Q: How does an antibody grip a helical surface where greasy side chains lie among acids and lysines?

A: It has to cover the hydrophobic patches while accommodating the charges around them. The target here is a four helix bundle protein from Okeania sp. KiyG1. Every structure and binding outcome below is predicted, not measured.

Q: The target sequence is: MRESEYAESRADFVHQLRIAIKEANETQYWLELLHQADYINKKGFKSINQDCIEVIKILIAIIKSTTKNNY

The starting antibody Fv is: VH: EVQLVQSGAELKKPGESLKISCKASGYGSPLYFLVWVRQMPGEGLEWMGSILIANSIKRYSLSFEGRVTFSVDKSTTTAYLQWSSLKVSDSAIYYCARLGSSKSLNIYFAPWGQGTLVTVSS VL: DIVMTQSPSSLSASVGDRVTITCRASQSISDYLNWYQQKPGKAPKVLIYAASSLQSGIPSRFSGSGSGSHFTLTISSLQPEDFATYYCQESYDVIDITFGQGTKVEIK

Predicted starting complex, target first:
């Protein structure tokens, strides 16, 4: 893999992670709607919602790390 | 609570393909990052790359780009590490681990799988 | 790439000794440094994150200090179960991660 292609893949990876944050936020919204409509019970909602929170924290941490390194 | 269970030891010959697995036990979603780490005999830890299980967004380390493939079966929450043609120098223990974060957003690896020993010899 | 250099590569010490392991980064990494313990035949486990924060369930005899490019892991009173290899790992660039080469601690 060429050096310029590796640098582009780093930037592309960060871009994909920013999209993933948006998708995770939408997932939390849909989880709430499904719970309010009784499609998932309280235990199932709490477990999946905590997974969403955790992955969003990790995505934010990765992006902040990458942005910090570029300054 | 979550455990990562890796597939069993492998004894292979050079040129053979191989696919090893890492599976989260118990109830779990695909909403996490998994890392692969190599440890060659008597040596330290090498990060091979990371993959977001839910959508297969992945990053290989420069040393491993083009040498291995990460993949995921989301229906079973199983991650795979694959070689198309093994070399003797691929003999190592391969770990999977999850990315975790602190409240201050520090990233670390926990939990770890138990490791898969891969031995490649003629 | 950030190069992480540990010292010493190995040491022998007696139960009860104070042990110090150092880790240096090739550039400043603020406090984005983790310490792992790996016992023979076992997977690594995290001891310390953010240079000085003790992971839940880790004995208080383990402590970390430092910031920037120089870090230490201290075991205040070495126990028989502390026989292991210790690794530092930078978490400053978490999409191009590097580990130190390891420090093996042997108990006399």
């Amino acid at each position: 893999m060429r050096e310029s292609e590796y640098a582009e893949s780093r930037a592309d990876f960060v871009h994909q992670l920013r999209i993933a944050i948006k998708e995770a936020n939408e997932t939390q919204y849909w989880l709430e709607l499904l719970h309010q409509a009784d499609y998932i019970n309280k235990k199932g909602f709490k477990s999946i919602n905590q997974d969403c929170i955790e992955v969003i924290k990790i995505l934010i941490a990765i992006i902040k790390s990458t942005t910090k390194n570029n300054y | 609570e979550v455990q990562l269970v890796q597939s069993g030891a492998e004894l292979k010959k050079p040129g053979e393909s191989l696919k090893i697995s890492c599976k989260a036990s118990g109830y779990g979603s695909p909403l996490y990052f998994l890392v692969w780490v190599r440890q060659m005999p008597g040596e330290g830890l090498e990060w091979m790359g990371s993959i977001l299980i839910a959508n297969s967004i992945k990053r290989y380390s420069l040393s491993f780009e083009g040498r291995v493939t990460f993949s995921v079966d989301k229906s079973t929450t199983t991650a795979y590490l694959q070689w198309s043609s093994l070399k003797v120098s691929d003999s190592a223990i391969y770990y999977c681990a999850r990315l975790g974060s602190s409240k201050s957003l520090n990233i670390y690896f926990a939990p770890w799988g138990q490791g898969t020993l891969v031995t490649v010899s003629s | 790439d950030i190069v992480m250099t540990q010292s010493p590569s190995s040491l022998s010490a007696s139960v009860g000794d104070r042990v110090t392991i150092t880790c240096r980064a090739s550039q400043s990494i603020s406090d984005y440094l983790n310490w792992y313990q790996q016992k023979p035949g076992k997977a690594p486990k995290v001891l310390i994150y953010a240079a000085s924060s003790l992971q839940s369930g880790i004995p208080s005899r383990f402590s970390g200090s430092g910031s920037g490019s120089h870090f230490t892991l201290t075991i205040s009173s070495l126990q028989p179960e502390d026989f292991a290899t210790y690794y530092c790992q930078e978490s400053y660039d978490v999409i191009d991660i590097t580990f130190g080469q390891g420090t093996k601690v042997e108990i006399k």

Numbering runs sequentially along each chain, and residues without a VH or VL label are the target's. Would phenylalanine in place of VH Leu31, with alanine in place of VL Val94, change binding?

A: Yes, predicted binding strengthens, making this the running best. In CDR-H1, VH Phe31 keeps leucine's contacts with Asp51, Cys52 and Val55 and also reaches Thr27 and Ile48. VL Ala94 preserves valine's contacts with Ile62 and Ser65. The ring plausibly fills the space better, though neither mutation is tested alone.

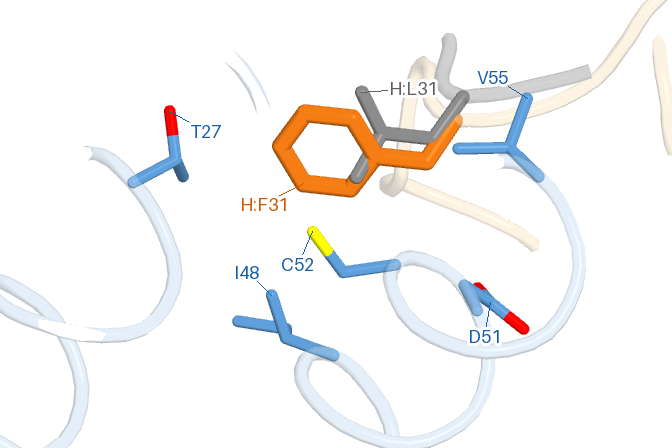
Phenylalanine (orange) in place of VH Leu31 (gray), with target residues Thr27, Ile48, Asp51, Cys52 and Val55 in blue. Each close-up shows one of several predicted models, with close polar atoms joined by dashes; the description keeps to bonds found in a majority of the models.

Q: Would I regret ordering isoleucine in place of VH Gly28, tyrosine in place of VH Leu52 and aspartate in place of VH Lys103?

A: No, predicted binding improves, and all three carry forward. In CDR-H2, VH Tyr52 rests against Ala20 and Val55, which leucine only grazes. In CDR-H3, VH Asp103 forms a salt bridge with Lys57, where lysine offers a like charge and no steady contact. VH position 28 stays off the target. Packing, charge pairing or both could explain the gain.

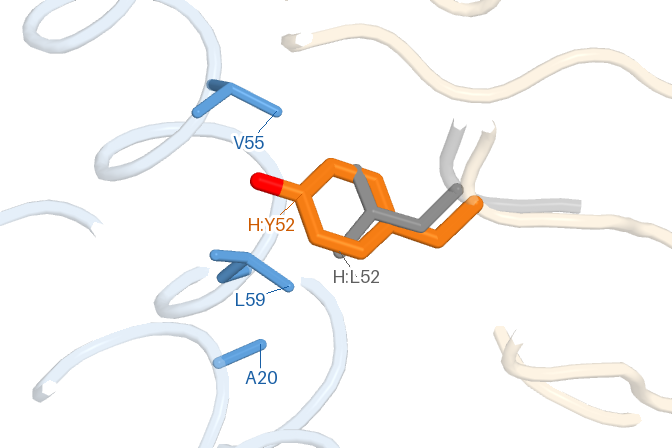
Tyrosine in place of VH Leu52, near Ala20, Val55 and Leu59.

Q: Is predicted binding preserved, improved or reduced with phenylalanine in place of VH Ile57, isoleucine in place of VH Arg59 and phenylalanine in place of VH Gly100?

A: Reduced, in the prediction. VH Phe57 meets Phe13, Gln16 and Leu17, just as isoleucine does. VH Ile59 gives up a hydrogen bond to Ser9 but reaches Ile62, and VH Phe100 lies against Glu54 without complementing its charge. VH Phe31 also loses Val55, so the added bulk may unsettle the fit.

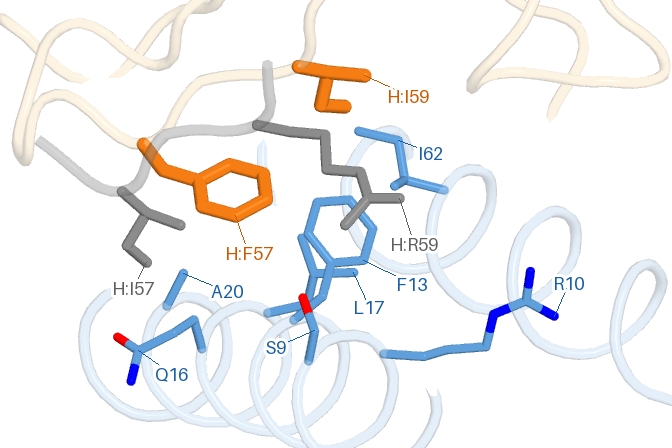
Phenylalanine in place of VH Ile57 and isoleucine in place of VH Arg59, near Ser9, Phe13, Gln16, Leu17 and Ile62.

Q: Is a variant with isoleucine in place of VH Leu34 and arginine in place of VH Gly100 worse than the running best?

A: No, it is predicted to bind better and becomes the running best. Glycine only brushes Ile58, whereas VH Arg100 lies along Glu54 and forms a salt bridge with it. VH position 34 has no steady contact either way. VH Arg98 also gains a salt bridge with Asp51, but it does that in the preceding variant too, so the arginine at VH 100 is the likelier explanation.

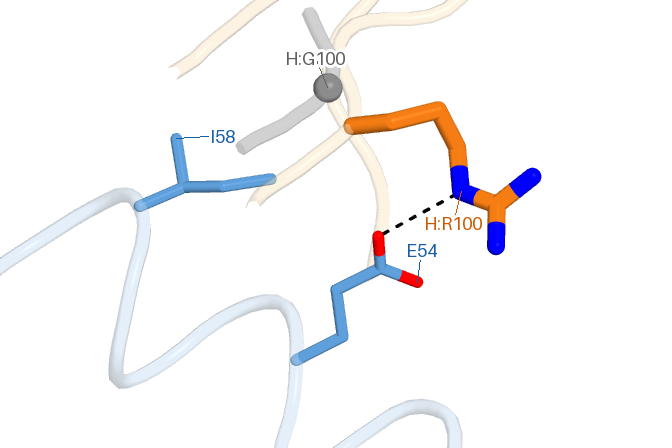
Arginine in place of VH Gly100, near Glu54 and Ile58.

Q: True or false: glutamate in place of VL Tyr32, with leucine in place of VL Ile95, leaves predicted binding about equal?

A: True, as modelled, so the running best stays. VL Glu32 goes from no steady contact to skimming Lys68. VL Leu95 keeps Thr66 and adds Phe13, Ser65 and Tyr71, yet the wider contact brings no evident benefit.

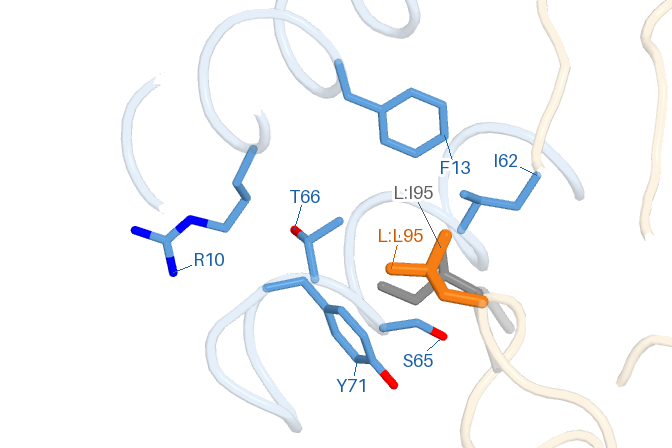
Leucine in place of VL Ile95, near Phe13, Ser65, Thr66 and Tyr71.

Q: Which is predicted to bind more tightly, the running best or a variant with alanine in place of VH Ser101, threonine in place of VH Ser102 and threonine in place of VL Ser53?

A: Neither; the predictions look equivalent, and nothing carries forward. VH position 101 hydrogen-bonds to Glu54 through its backbone, so alanine keeps that bond, along with the Ile58 contact, and adds Lys57. VH position 102 still only grazes Lys57, and VL position 53 stays clear.

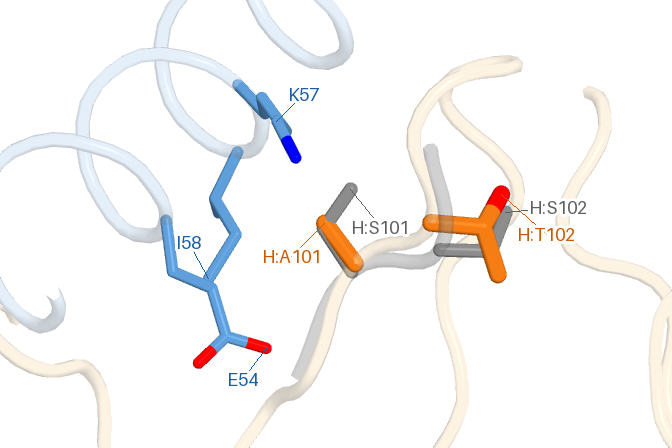
Alanine in place of VH Ser101 and threonine in place of VH Ser102, near Glu54, Lys57 and Ile58.

Q: Would leucine in place of VH Tyr52, asparagine in place of VH Asp103 and tyrosine in place of VH Ile107 make any difference?

A: Yes, predicted binding is far weaker, with no reliable placement on the target. The mutations remove the ring against Ala20 and Val55, neutralize the partner of Lys57, and put a bulkier group where isoleucine meets Ile58. Any of these could contribute.

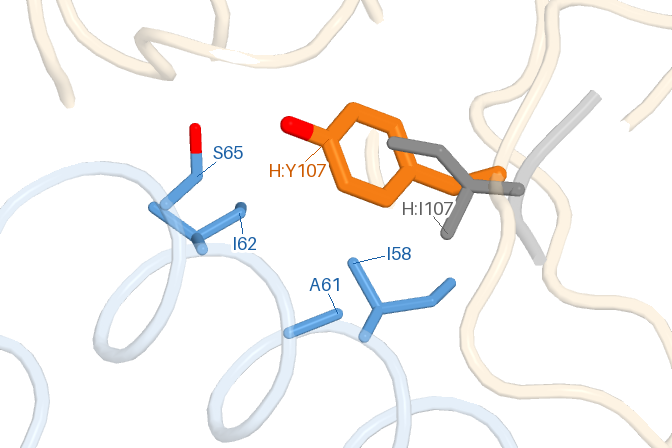
Tyrosine in place of VH Ile107, near Ile58, Ala61, Ile62 and Ser65.

Q: Would I regret ordering threonine in place of VH Ser29, lysine in place of VH Tyr52 and glutamine in place of VH Asp103?

A: Probably; predicted binding falls sharply, and the docking is too uncertain to read new contacts. In the running best, VH Ser29 hydrogen-bonds to Asp51. Threonine might do likewise, but lysine would bring a charge to hydrophobic Ala20 and Val55, and glutamine cannot form a salt bridge with Lys57.

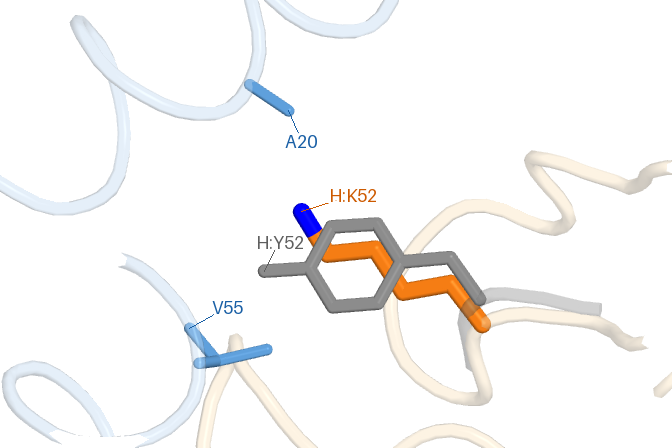
Lysine in place of VH Tyr52, overlaid on the earlier design's pose near Ala20 and Val55.

Q: What happens to binding with leucine in place of VH Phe31, phenylalanine in place of VH Arg100 and tyrosine in place of VH Asp103?

A: It is predicted to be greatly reduced. VH Leu31 no longer reaches Thr27 or Ile48. The new rings only skim the surface, and the salt bridges they displace, to Glu54 and Lys57, are gone, as is the one from VH Arg98 to Asp51. Aromatic bulk seems a poor substitute for charge here.

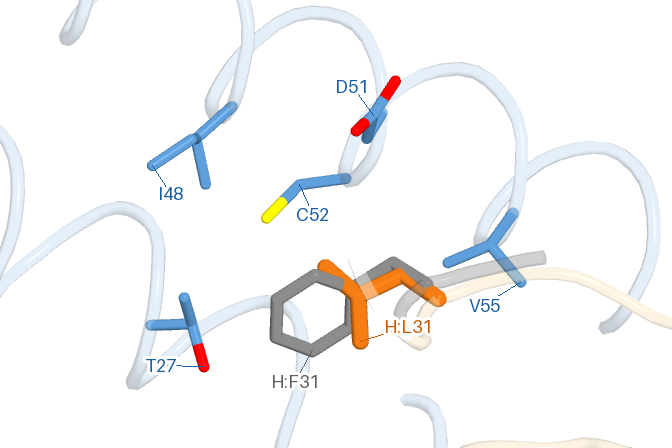
Leucine in place of VH Phe31, near Thr27, Ile48, Asp51, Cys52 and Val55.

Q: Is a variant with glutamate in place of each of VL Gln27, VL Tyr92 and VL Asp93 worse than the running best?

A: No, they are comparable in the prediction, and the running best stands. In CDR-L3, VL Glu92 trades tyrosine's contact with Lys68 and backbone hydrogen bond to Ser65 for a salt bridge with Lys68, apparently an even exchange. VL position 93 still just brushes Ser65, and VL position 27 stays away.

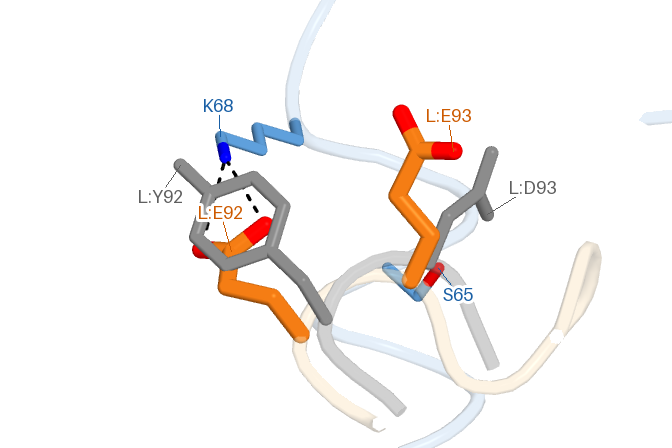
Glutamate in place of VL Tyr92 and VL Asp93, near Ser65 and Lys68.

Q: True or false: arginine in place of VH Phe31, with glutamine in place of VH Leu105, leaves predicted binding about equal?

A: False; this variant is predicted to bind far worse. VH Arg31 keeps Cys52 and Val55 but loses Thr27, Ile48 and even acidic Asp51, suggesting that this spot suits a ring better than a charge. VH Gln105 exchanges packing against Lys57 and Lys64 for contact with Ala61 and a hydrogen bond to Lys64.

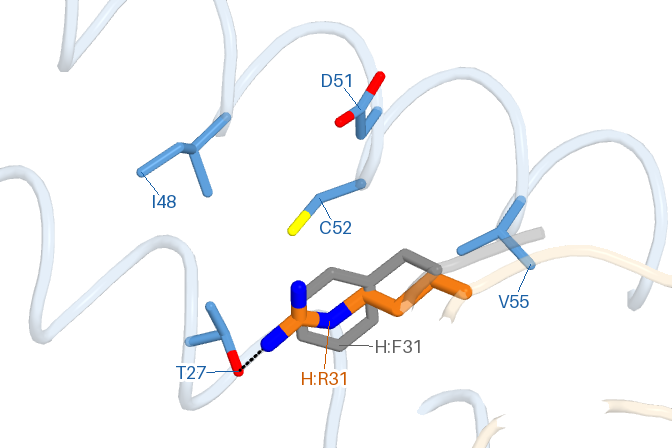
Arginine in place of VH Phe31, near Thr27, Ile48, Asp51, Cys52 and Val55.

Q: Which is predicted to bind more tightly, the running best or a variant with proline in place of VH Tyr32, glutamate in place of VH Arg59 and tryptophan in place of VH Asp103?

A: The running best, by a wide predicted margin. VH Pro32 loses tyrosine's faint contact with Val55 and may reshape CDR-H1, since VH Ser29 lets go of Asp51 and VH Phe31 of Thr27. VH Glu59 meets Phe13 as arginine does, while VH Trp103 merely grazes Lys57, without a salt bridge.

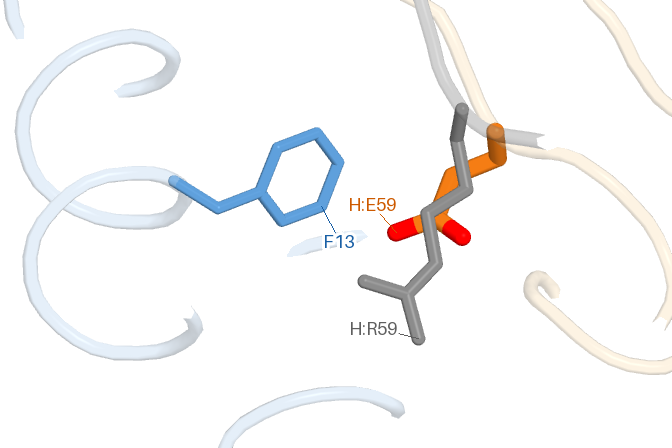
Glutamate in place of VH Arg59, beside Phe13.

Q: Would tyrosine in place of VH Phe33, isoleucine in place of VH Tyr52 and asparagine in place of VH Asp103 alter binding?

A: Yes, it is predicted to be much weaker, and no trustworthy arrangement emerges. VH Phe33 sits among Val55, Ile58, Leu59 and Ile62, where an added hydroxyl could be buried without a partner. The VH Tyr52 ring and VH Asp103 charge go too, so the cause remains open.

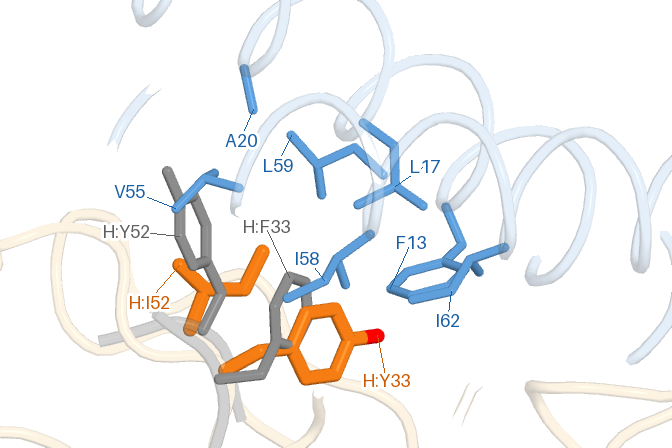
Tyrosine in place of VH Phe33 and isoleucine in place of VH Tyr52, near Ala20, Val55, Ile58, Leu59 and Ile62.

Q: Would I regret ordering histidine in place of VH Phe31, glutamate in place of VH Asp103 and proline in place of VL Ala94?

A: Probably; predicted binding drops steeply. VH His31 gains a hydrogen bond to Thr27 but loses hydrophobic Ile48 and Val55. VH Glu103 keeps the charge yet hardly meets Lys57, so side-chain length may matter. VL Pro94 lies against Ala61, Ile62 and Ser65 but loses the backbone hydrogen bond to Ser65.

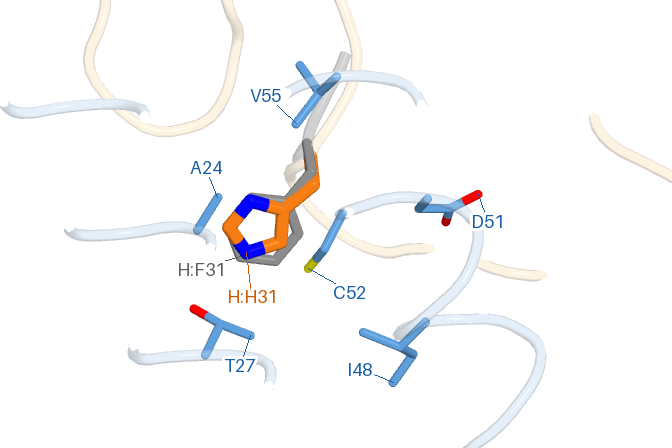
Histidine in place of VH Phe31, near Thr27, Ile48, Asp51, Cys52 and Val55.

Q: Is predicted binding preserved, improved or reduced with leucine in place of VH Ile57 and serine in place of VH Leu99?

A: Greatly reduced, by prediction, with no dependable binding position. Serine removes the hydrophobic side chain that meets Ile58, while leucine alters the shape presented to Phe13, Gln16 and Leu17. The first is the larger chemical change, but their effects cannot be separated.

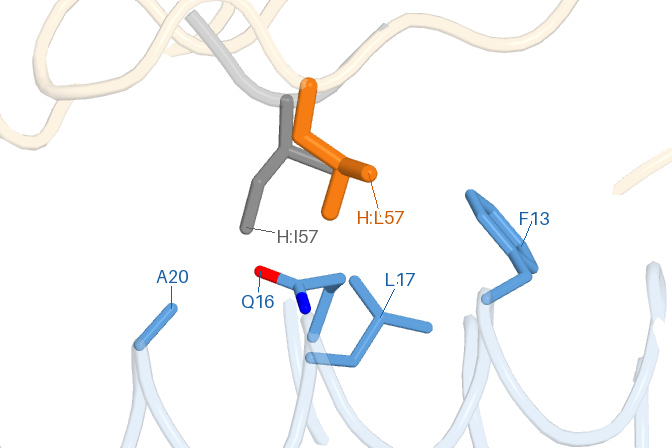
Leucine in place of VH Ile57, near Phe13, Gln16, Leu17 and Ala20.

Q: Which design is best overall?

A: The fourth variant, carrying VH Ile28, Phe31, Ile34, Tyr52, Arg100 and Asp103, plus VL Ala94. It is predicted to bind far better than the start, with moderate confidence in its interface.

Its sequence is: VH: EVQLVQSGAELKKPGESLKISCKASGYISPFYFIVWVRQMPGEGLEWMGSIYIANSIKRYSLSFEGRVTFSVDKSTTTAYLQWSSLKVSDSAIYYCARLRSSDSLNIYFAPWGQGTLVTVSS VL: DIVMTQSPSSLSASVGDRVTITCRASQSISDYLNWYQQKPGKAPKVLIYAASSLQSGIPSRFSGSGSGSHFTLTISSLQPEDFATYYCQESYDAIDITFGQGTKVEIK

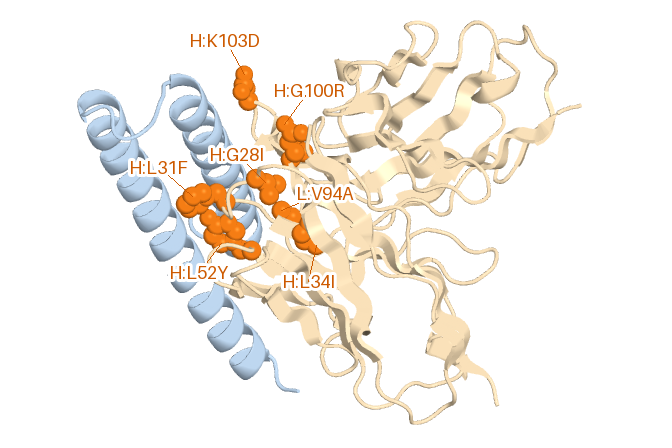
The final complex, with the target pale blue, the binder pale orange and side chains that differ from the start as orange spheres.

Q: What does this target want from a binder?

A: The predictions favor hydrophobic cover along the helices, mostly from VH: phenylalanines at 31 and 33 and tyrosine at 52 around Val55, isoleucine at 57 against Phe13 and Leu17, and aliphatic side chains at 99 and 107 against Ile58. Alongside, they favor matched charges, with VH Arg98 and VH Arg100 facing Asp51 and Glu54, and the short VH Asp103 facing Lys57. The VL contacts near Thr66 and Lys68 appear more tolerant.

They disfavor variants that put polar or charged groups on the hydrophobic patches or replace salt-bridging residues with rings. Because the mutations come in groups, these preferences remain inferences for any single position.